The binder covered a surface of the chemotaxis protein CheW formed mainly by strands, with adjoining helix and loop residues. Valine and isoleucine side chains lay there alongside polar groups and several arginines.

Target sequence: MADKQVVVFRILSEEYGLEISGIQEIVRYQDITRIPEAPLFIKGIVNLRGQVIPVVDLKRRFYQVDSQVTEDTRIVVVKVDDKTIGIIADEVSEVLRIPEEAIEPTPTLLNSFNQSGIIGVGKLEGRLLILLDLENTLSSEELNEIKKVV

Starting minibinder, 91 residues: ENYYFGFSKEEWKEGGKYLAEVIKEVAKEEGIEVDESAKTLKEAIDVLKKNPKLREAVKKRLAKIAIEGEGQYALALLLLINNPEFLKKVQ

Modelled complex:
Amino acid sequence: MADKQVVVFRILSEEYGLEISGIQEIVRYQDITRIPEAPLFIKGIVNLRGQVIPVVDLKRRFYQVDSQVTEDTRIVVVKVDDKTIGIIADEVSEVLRIPEEAIEPTPTLLNSFNQSGIIGVGKLEGRLLILLDLENTLSSEELNEIKKVV
Amino acid sequence: ENYYFGFSKEEWKEGGKYLAEVIKEVAKEEGIEVDESAKTLKEAIDVLKKNPKLREAVKKRLAKIAIEGEGQYALALLLLINNPEFLKKVQ
């Protein structure tokens, strides 16, 4: 069977993977327009070629820490259902091919805590990648909040 | 189920022209002889199907462009090259 292709990105010290089919593009970090009274996990919005895109800060969502912007910071533009959403990444390092047999399901305990939306852990070349499914990472309420800002 | 990556059919046309230009640049850099009549997405994909060495070099170029945040179409084109059956859905 064909390999899965994932984009590898980093949040803090952890490497994450998203299937390439869920990613529209990756752009350099640009100034984010804050939205008054938006939940803290919503960093704000950016204008990408005339399209207003909400930007989500998973670092704040998962770790309750502030992002530090560097020259390596990227916005990963993803499609979740009919919504286009930006995700802040501390770095985007590569596109990898991962055989499906190299993906191990997450432990049950990990799925029952604050790590929902994780599909599994990919093992490749001595690396462990946390594979995300953003549709299951954000709650219905969080997705509704994102709709309000655009 | 949705493989268009949020691009319109018009944007995919522009992506096709972009891919044709990337093919020309990579072919010259790699010294690979190709039919340079490719002007559309379908024609560009067909060229890559016929030229495995060129296809892999183009994929590496697109991946680099994508992670550097430099190309609007790079990641979507990379997926399409790896899944050419999707071509019918983006035209």

All structures were generated by a model, and binding effects were predicted from them rather than measured. Each candidate was made from, and compared with, the best design so far, called the template. All swaps were in the binder.

## Candidate 1: F5M and E70K

The loop swaps F5M and E70K had a positive predicted effect and were kept. Phe5 had rested against target Ser21, whereas Met5 only grazed Ile20, Ile23 and Gln24. The salt bridge from Glu70 to target Arg28 disappeared, as did the contact between binder Leu79 and target Ile20. These changes did not explain the gain.

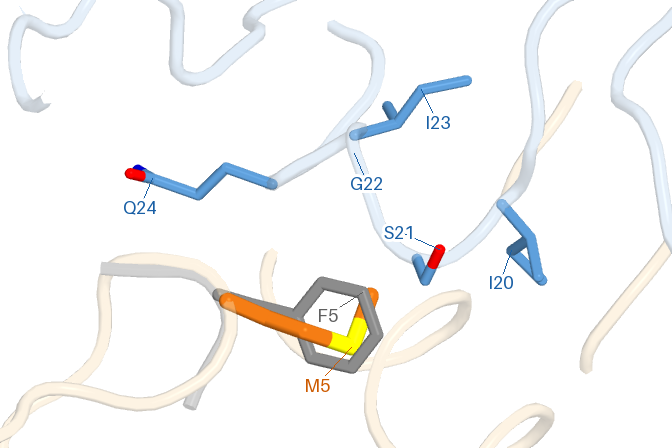
F5M near target Ile20, Ser21, Gly22, Ile23 and Gln24, with the old side chain gray, the new one orange and target residues blue. Only one of the repeated predictions is pictured each time, with dashes for its possible hydrogen bonds; the text goes by what most predictions agree on, which may be fewer bonds.

## Candidate 2: L79Y

With L79Y in helix 4, the candidate scored above the template and replaced it. Leu79 had packed against target Ser21, while Tyr79 reached Ile20 as well. The broad aromatic ring probably covered this helical patch more fully.

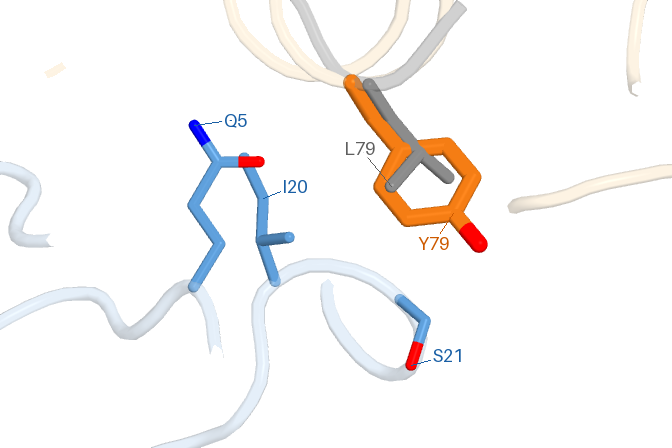
L79Y beside target Gln5, Ile20 and Ser21.

## Candidate 3: G69Q

G69Q caused a large predicted loss. Gly69, in a binder loop, had lightly touched target Ile26, Val27, Arg28 and Arg74, and the variant could not be placed reliably. The loop may need glycine's small size or unusual backbone freedom.

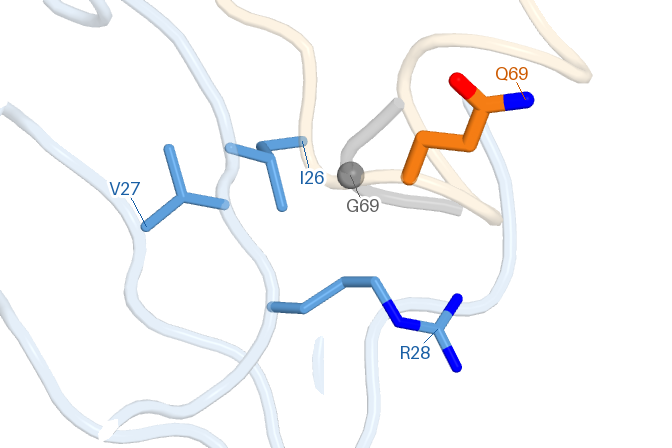
G69Q overlaid on the earlier design's pose, with target Ile26, Val27 and Arg28.

## Candidate 4: I67M and G69M

Combining I67M and G69M put the candidate far below the template. Ile67, in helix 3, had lain against target Val92 and Glu94, its backbone hydrogen-bonded to Arg74. No dependable binding arrangement emerged for the variant. Losing Gly69 again was a plausible cause, although neither swap was isolated.

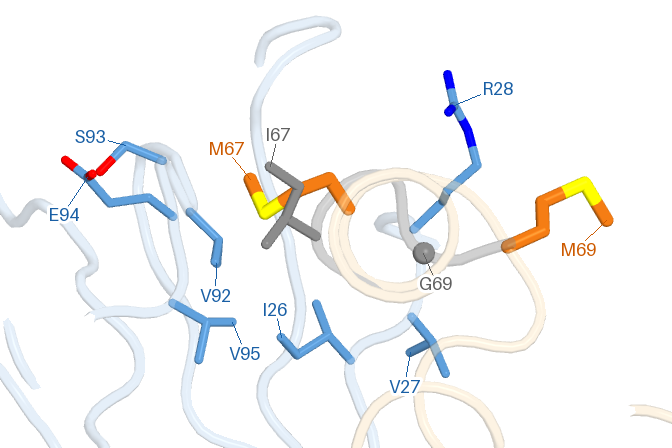
I67M and G69M overlaid on the earlier design's pose, with target Ile26 to Arg28 and Val92 to Val95.

## Candidate 5: L78I and Y79H

The helix 4 swaps L78I and Y79H left predicted binding essentially unchanged and were not kept. Ile78 packed against target Ile20 where Leu78 had met Val95, and His79 preserved the tyrosine's contacts with target Ile20 and Ser21. Binder Ile67 and Leu75 added contacts with target Ser93 and Glu25, respectively. An aliphatic side chain followed by a ring apparently still suited this patch.

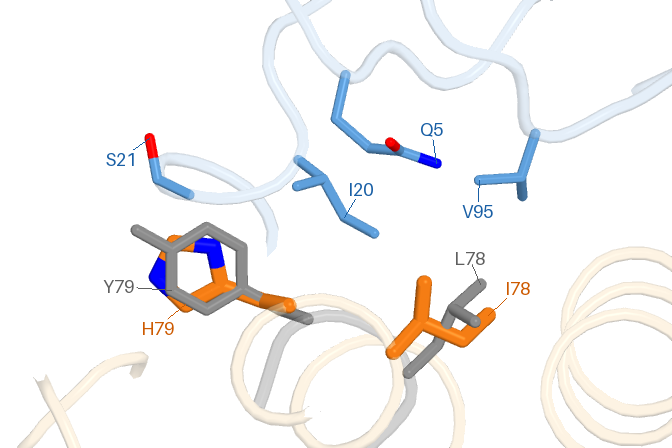
L78I and Y79H with target Gln5, Ile20, Ser21 and Val95.

## Candidate 6: Q72F

The Q72F candidate was predicted to bind much more weakly. Gln72, in a binder loop, had both packed against and hydrogen-bonded to target Arg49. Phe72 touched Arg49 and Glu25 but lacked the amide, suggesting that extra packing could not replace the hydrogen bond.

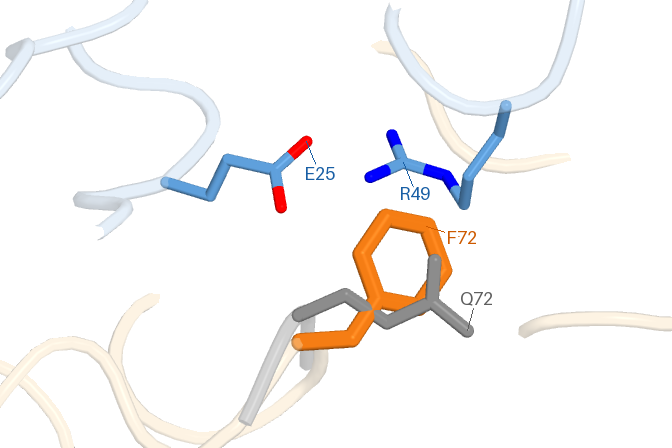
Q72F beside target Glu25 and Arg49.

## Candidate 7: F7W and N82D

F7W and N82D together produced a predicted gain, giving a new template. Loop residue Phe7 had contacted target Gln24; Trp7 extended across Glu25 and Arg49 too and hydrogen-bonded to the Gln24 backbone, as an indole NH can. In helix 4, Asp82 retained the asparagine's hydrogen bond to target Gln5 and added a salt bridge with Arg97. Either swap, or both, could have been responsible.

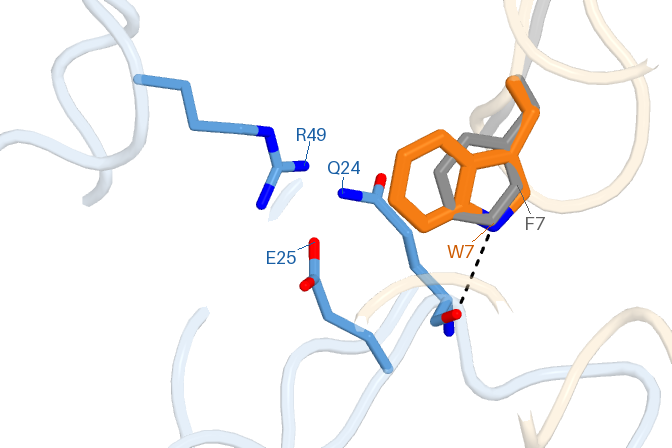
F7W with target Gln24, Glu25 and Arg49.

## Candidate 8: L75Y and N83T

For L75Y with N83T, the predicted effect was strongly negative. Leu75, in helix 4, had nestled among target Val7, Ile20, Ile23 and Ile26, while loop residue Asn83 only skimmed target Gln5. The variant's placement was uncertain, but a bulky ring bearing a hydroxyl probably fitted that hydrophobic cluster poorly.

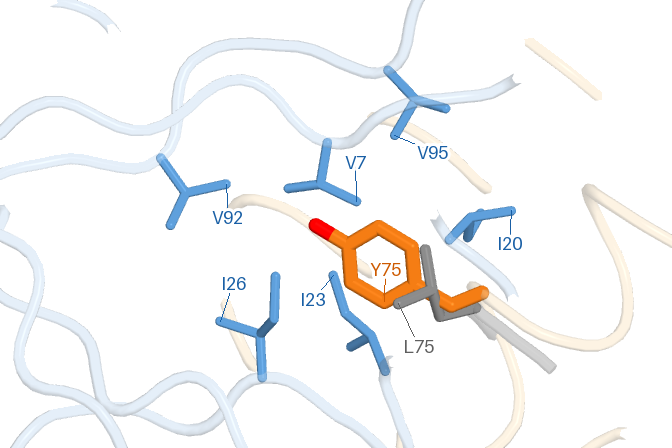
L75Y with target Val7, Ile20, Ile23, Ile26, Val92 and Val95.

## Candidate 9: A66V and L75F

A66V plus L75F scored far below the template, and the modelled complex was unreliable. Phenylalanine is nonpolar like Leu75, so any mismatch there was more likely one of size or shape. However, binder Ala66 had just reached target Ile26, and valine might also have caused crowding.

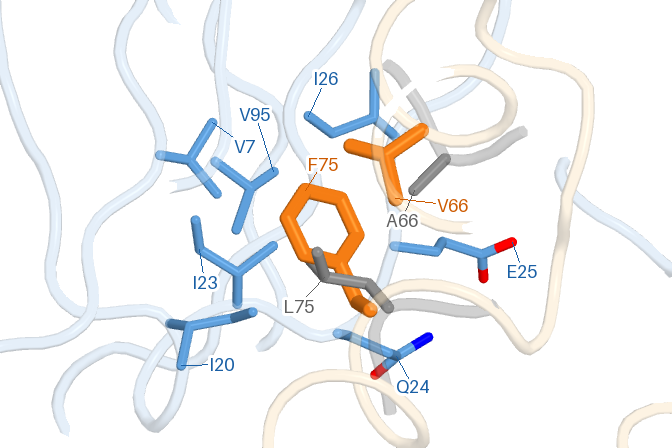
A66V and L75F with target Val7, Ile20, Ile23 to Ile26 and Val95.

## Candidate 10: E68A and L78E

A large predicted loss followed E68A and L78E. Ala68, in helix 3, lacked the backbone hydrogen bond that Glu68 had made to target Arg28. Glu78 hydrogen-bonded to target Gln5 but gave up leucine's packing against Ile20 and Val95, a nonpolar patch that probably disfavors charge. Binder Met5 and Trp7 also lost their respective contacts with target Ser21 and Gln24.

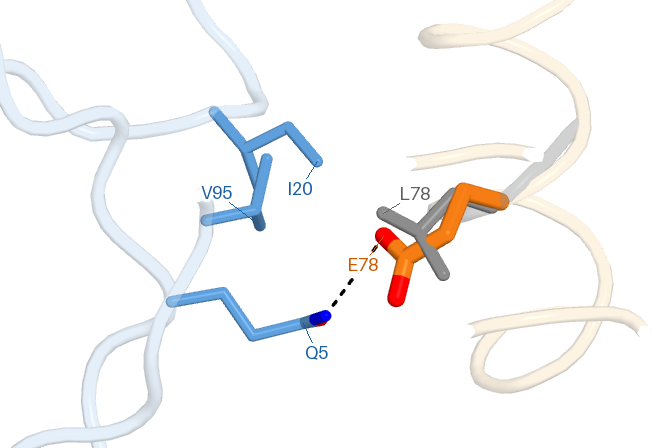
L78E beside target Gln5, Ile20 and Val95.

## Candidate 11: M5K and A66Y

With M5K and A66Y, the design was predicted to bind far more weakly. In the template, Met5 had come to rest on target Ile20 and Ser21, and Ala66 bordered target Ile26. The variant had no trustworthy placement, leaving charge near Ile20 and bulk near Ile26 as possible causes.

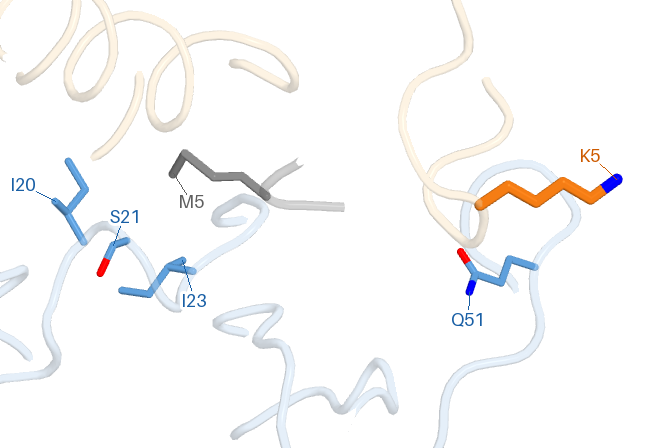
M5K overlaid on the earlier design's pose, with target Ile20, Ser21, Ile23 and Gln51.

## Candidate 12: W7F and K70E

The reversions W7F and K70E scored about level with the template, which was retained. Phe7 kept only the packing against target Gln24, while Glu70 replaced a like-charge pairing with a salt bridge to target Arg28. A loss at one position may have offset a gain at the other.

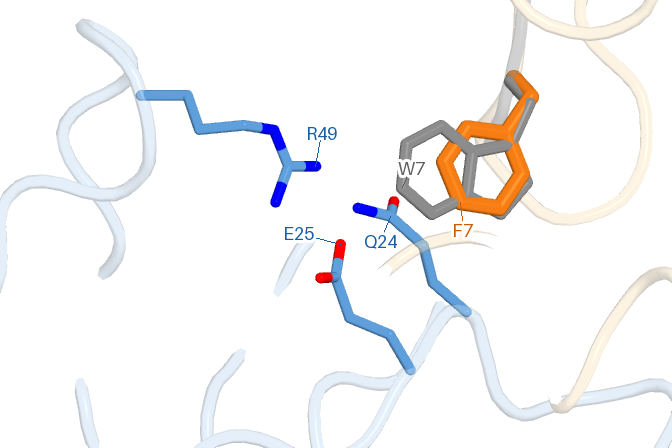
W7F with target Gln24, Glu25 and Arg49.

## Candidate 13: E68D and K70R

E68D and K70R had a roughly neutral predicted effect and were not adopted. Asp68 kept the backbone hydrogen bond to target Arg28 and added salt bridges with Arg28 and Arg74. Arg70, like lysine, left a positive charge near Arg28. The contacts did not explain why the new bridges brought no net benefit.

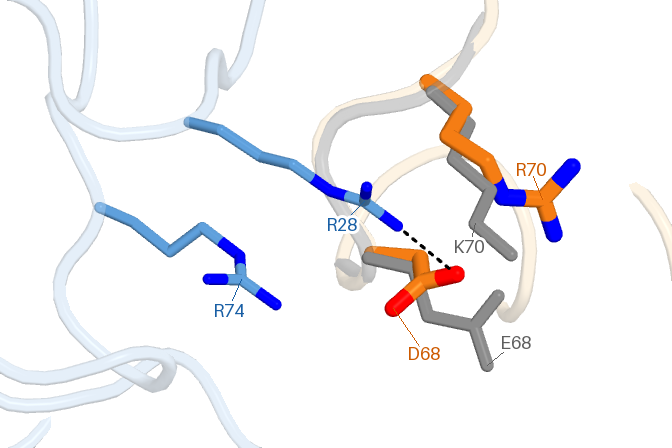
E68D and K70R beside target Arg28 and Arg74.

## Candidate 14: I67M and L78R

Pairing I67M with L78R led to a steep predicted loss. Met67 preserved isoleucine's contacts and also reached target Ile26 and Ser93. Arg78 merely brushed target Gln5 and Val95, forfeiting leucine's packing, and binder Ala63 lost its contact with Val95. Charge at position 78 was again suspect, though methionine could not be cleared.

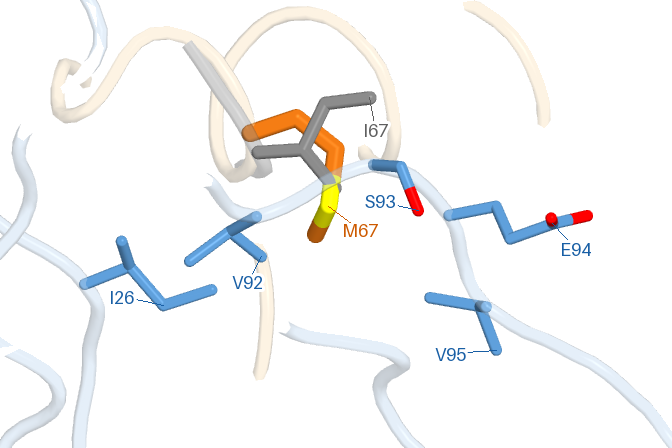
I67M with target Ile26 and Val92 to Val95.

## Candidate 15: G6D and D82N

G6D with D82N scored below the template. Where Gly6 had made only glancing contact, Asp6 formed a salt bridge with target Lys79. Asn82 still touched target Gln5, but without the hydrogen bond or the Arg97 salt bridge. Binder Tyr3 engaged target Ser21, Gly22 and Gln24, while Met5 lost Ser21 and Trp7 lost Gln24. Either this loop rearrangement or the missing charge at position 82 may have been costly.

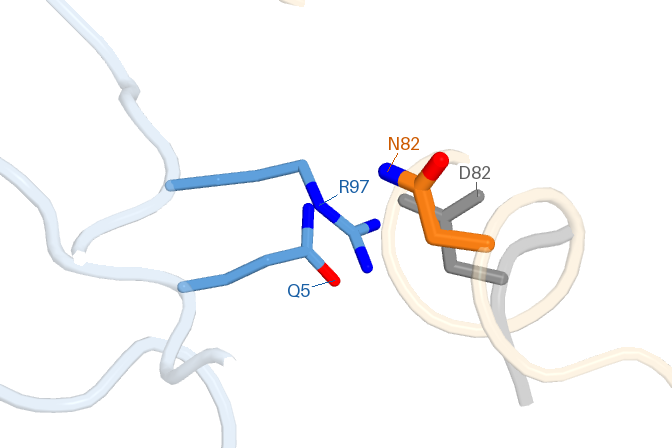
D82N with target Gln5 and Arg97.

## Candidate 16: E68Y and Q72F

The predicted effect of E68Y and Q72F was sharply negative. Tyr68 lacked the backbone hydrogen bond to target Arg28, and Phe72 lay against target Gln24, Glu25 and Arg49 without glutamine's hydrogen bond. Binder Tyr3, Met5 and Trp7 changed contacts as in candidate 15. Given its earlier result alone, Q72F may have been sufficient for the loss.

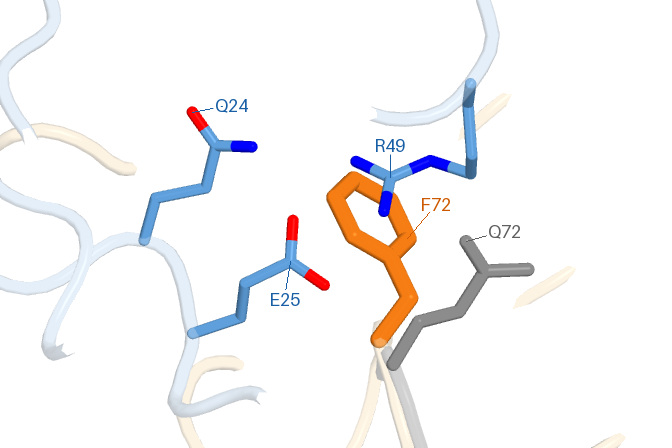
Q72F with target Gln24, Glu25 and Arg49.

## The final design and the target's preferences

Candidate 7 was the best overall. Carrying F5M, F7W, E70K, L79Y and N82D, it was predicted to bind far more tightly than the start, with a confidently modelled interface.

Final sequence: ENYYMGWSKEEWKEGGKYLAEVIKEVAKEEGIEVDESAKTLKEAIDVLKKNPKLREAVKKRLAKIAIEGKGQYALALLYLIDNPEFLKKVQ

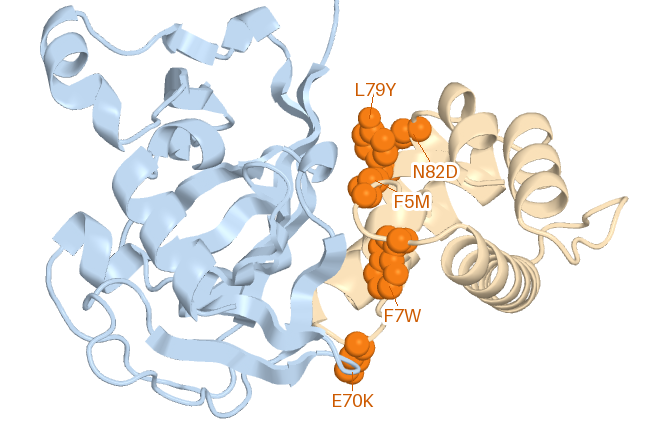
The final complex, with the target pale blue, the binder pale orange and side chains that differ from the start as orange spheres.

The predictions favored aliphatic binder residues on CheW's nonpolar surface: Leu75 among target Val7, Ile20, Ile23 and Ile26, Leu78 against Ile20 and Val95, Ile67 against Val92, and Ala63 against Val95. They also favored glycine at binder position 69 and a ring such as tyrosine at 79, over target Ile20 and Ser21.

Among polar contacts, the hydrogen bond from binder Gln72 to target Arg49 had the clearest support. Trp7, bonded to the target's Gln24 backbone, and Asp82, paired with target Gln5 and Arg97, were favored together. Binder position 68 accepted either acidic residue, while the separate merits of Met5 and Lys70 remained unresolved.

The predictions argued against a long side chain at binder position 69 or phenylalanine at 72. On the less direct evidence of paired swaps, they also disfavored aromatic rings at 75, charge at 78 and added bulk at 66.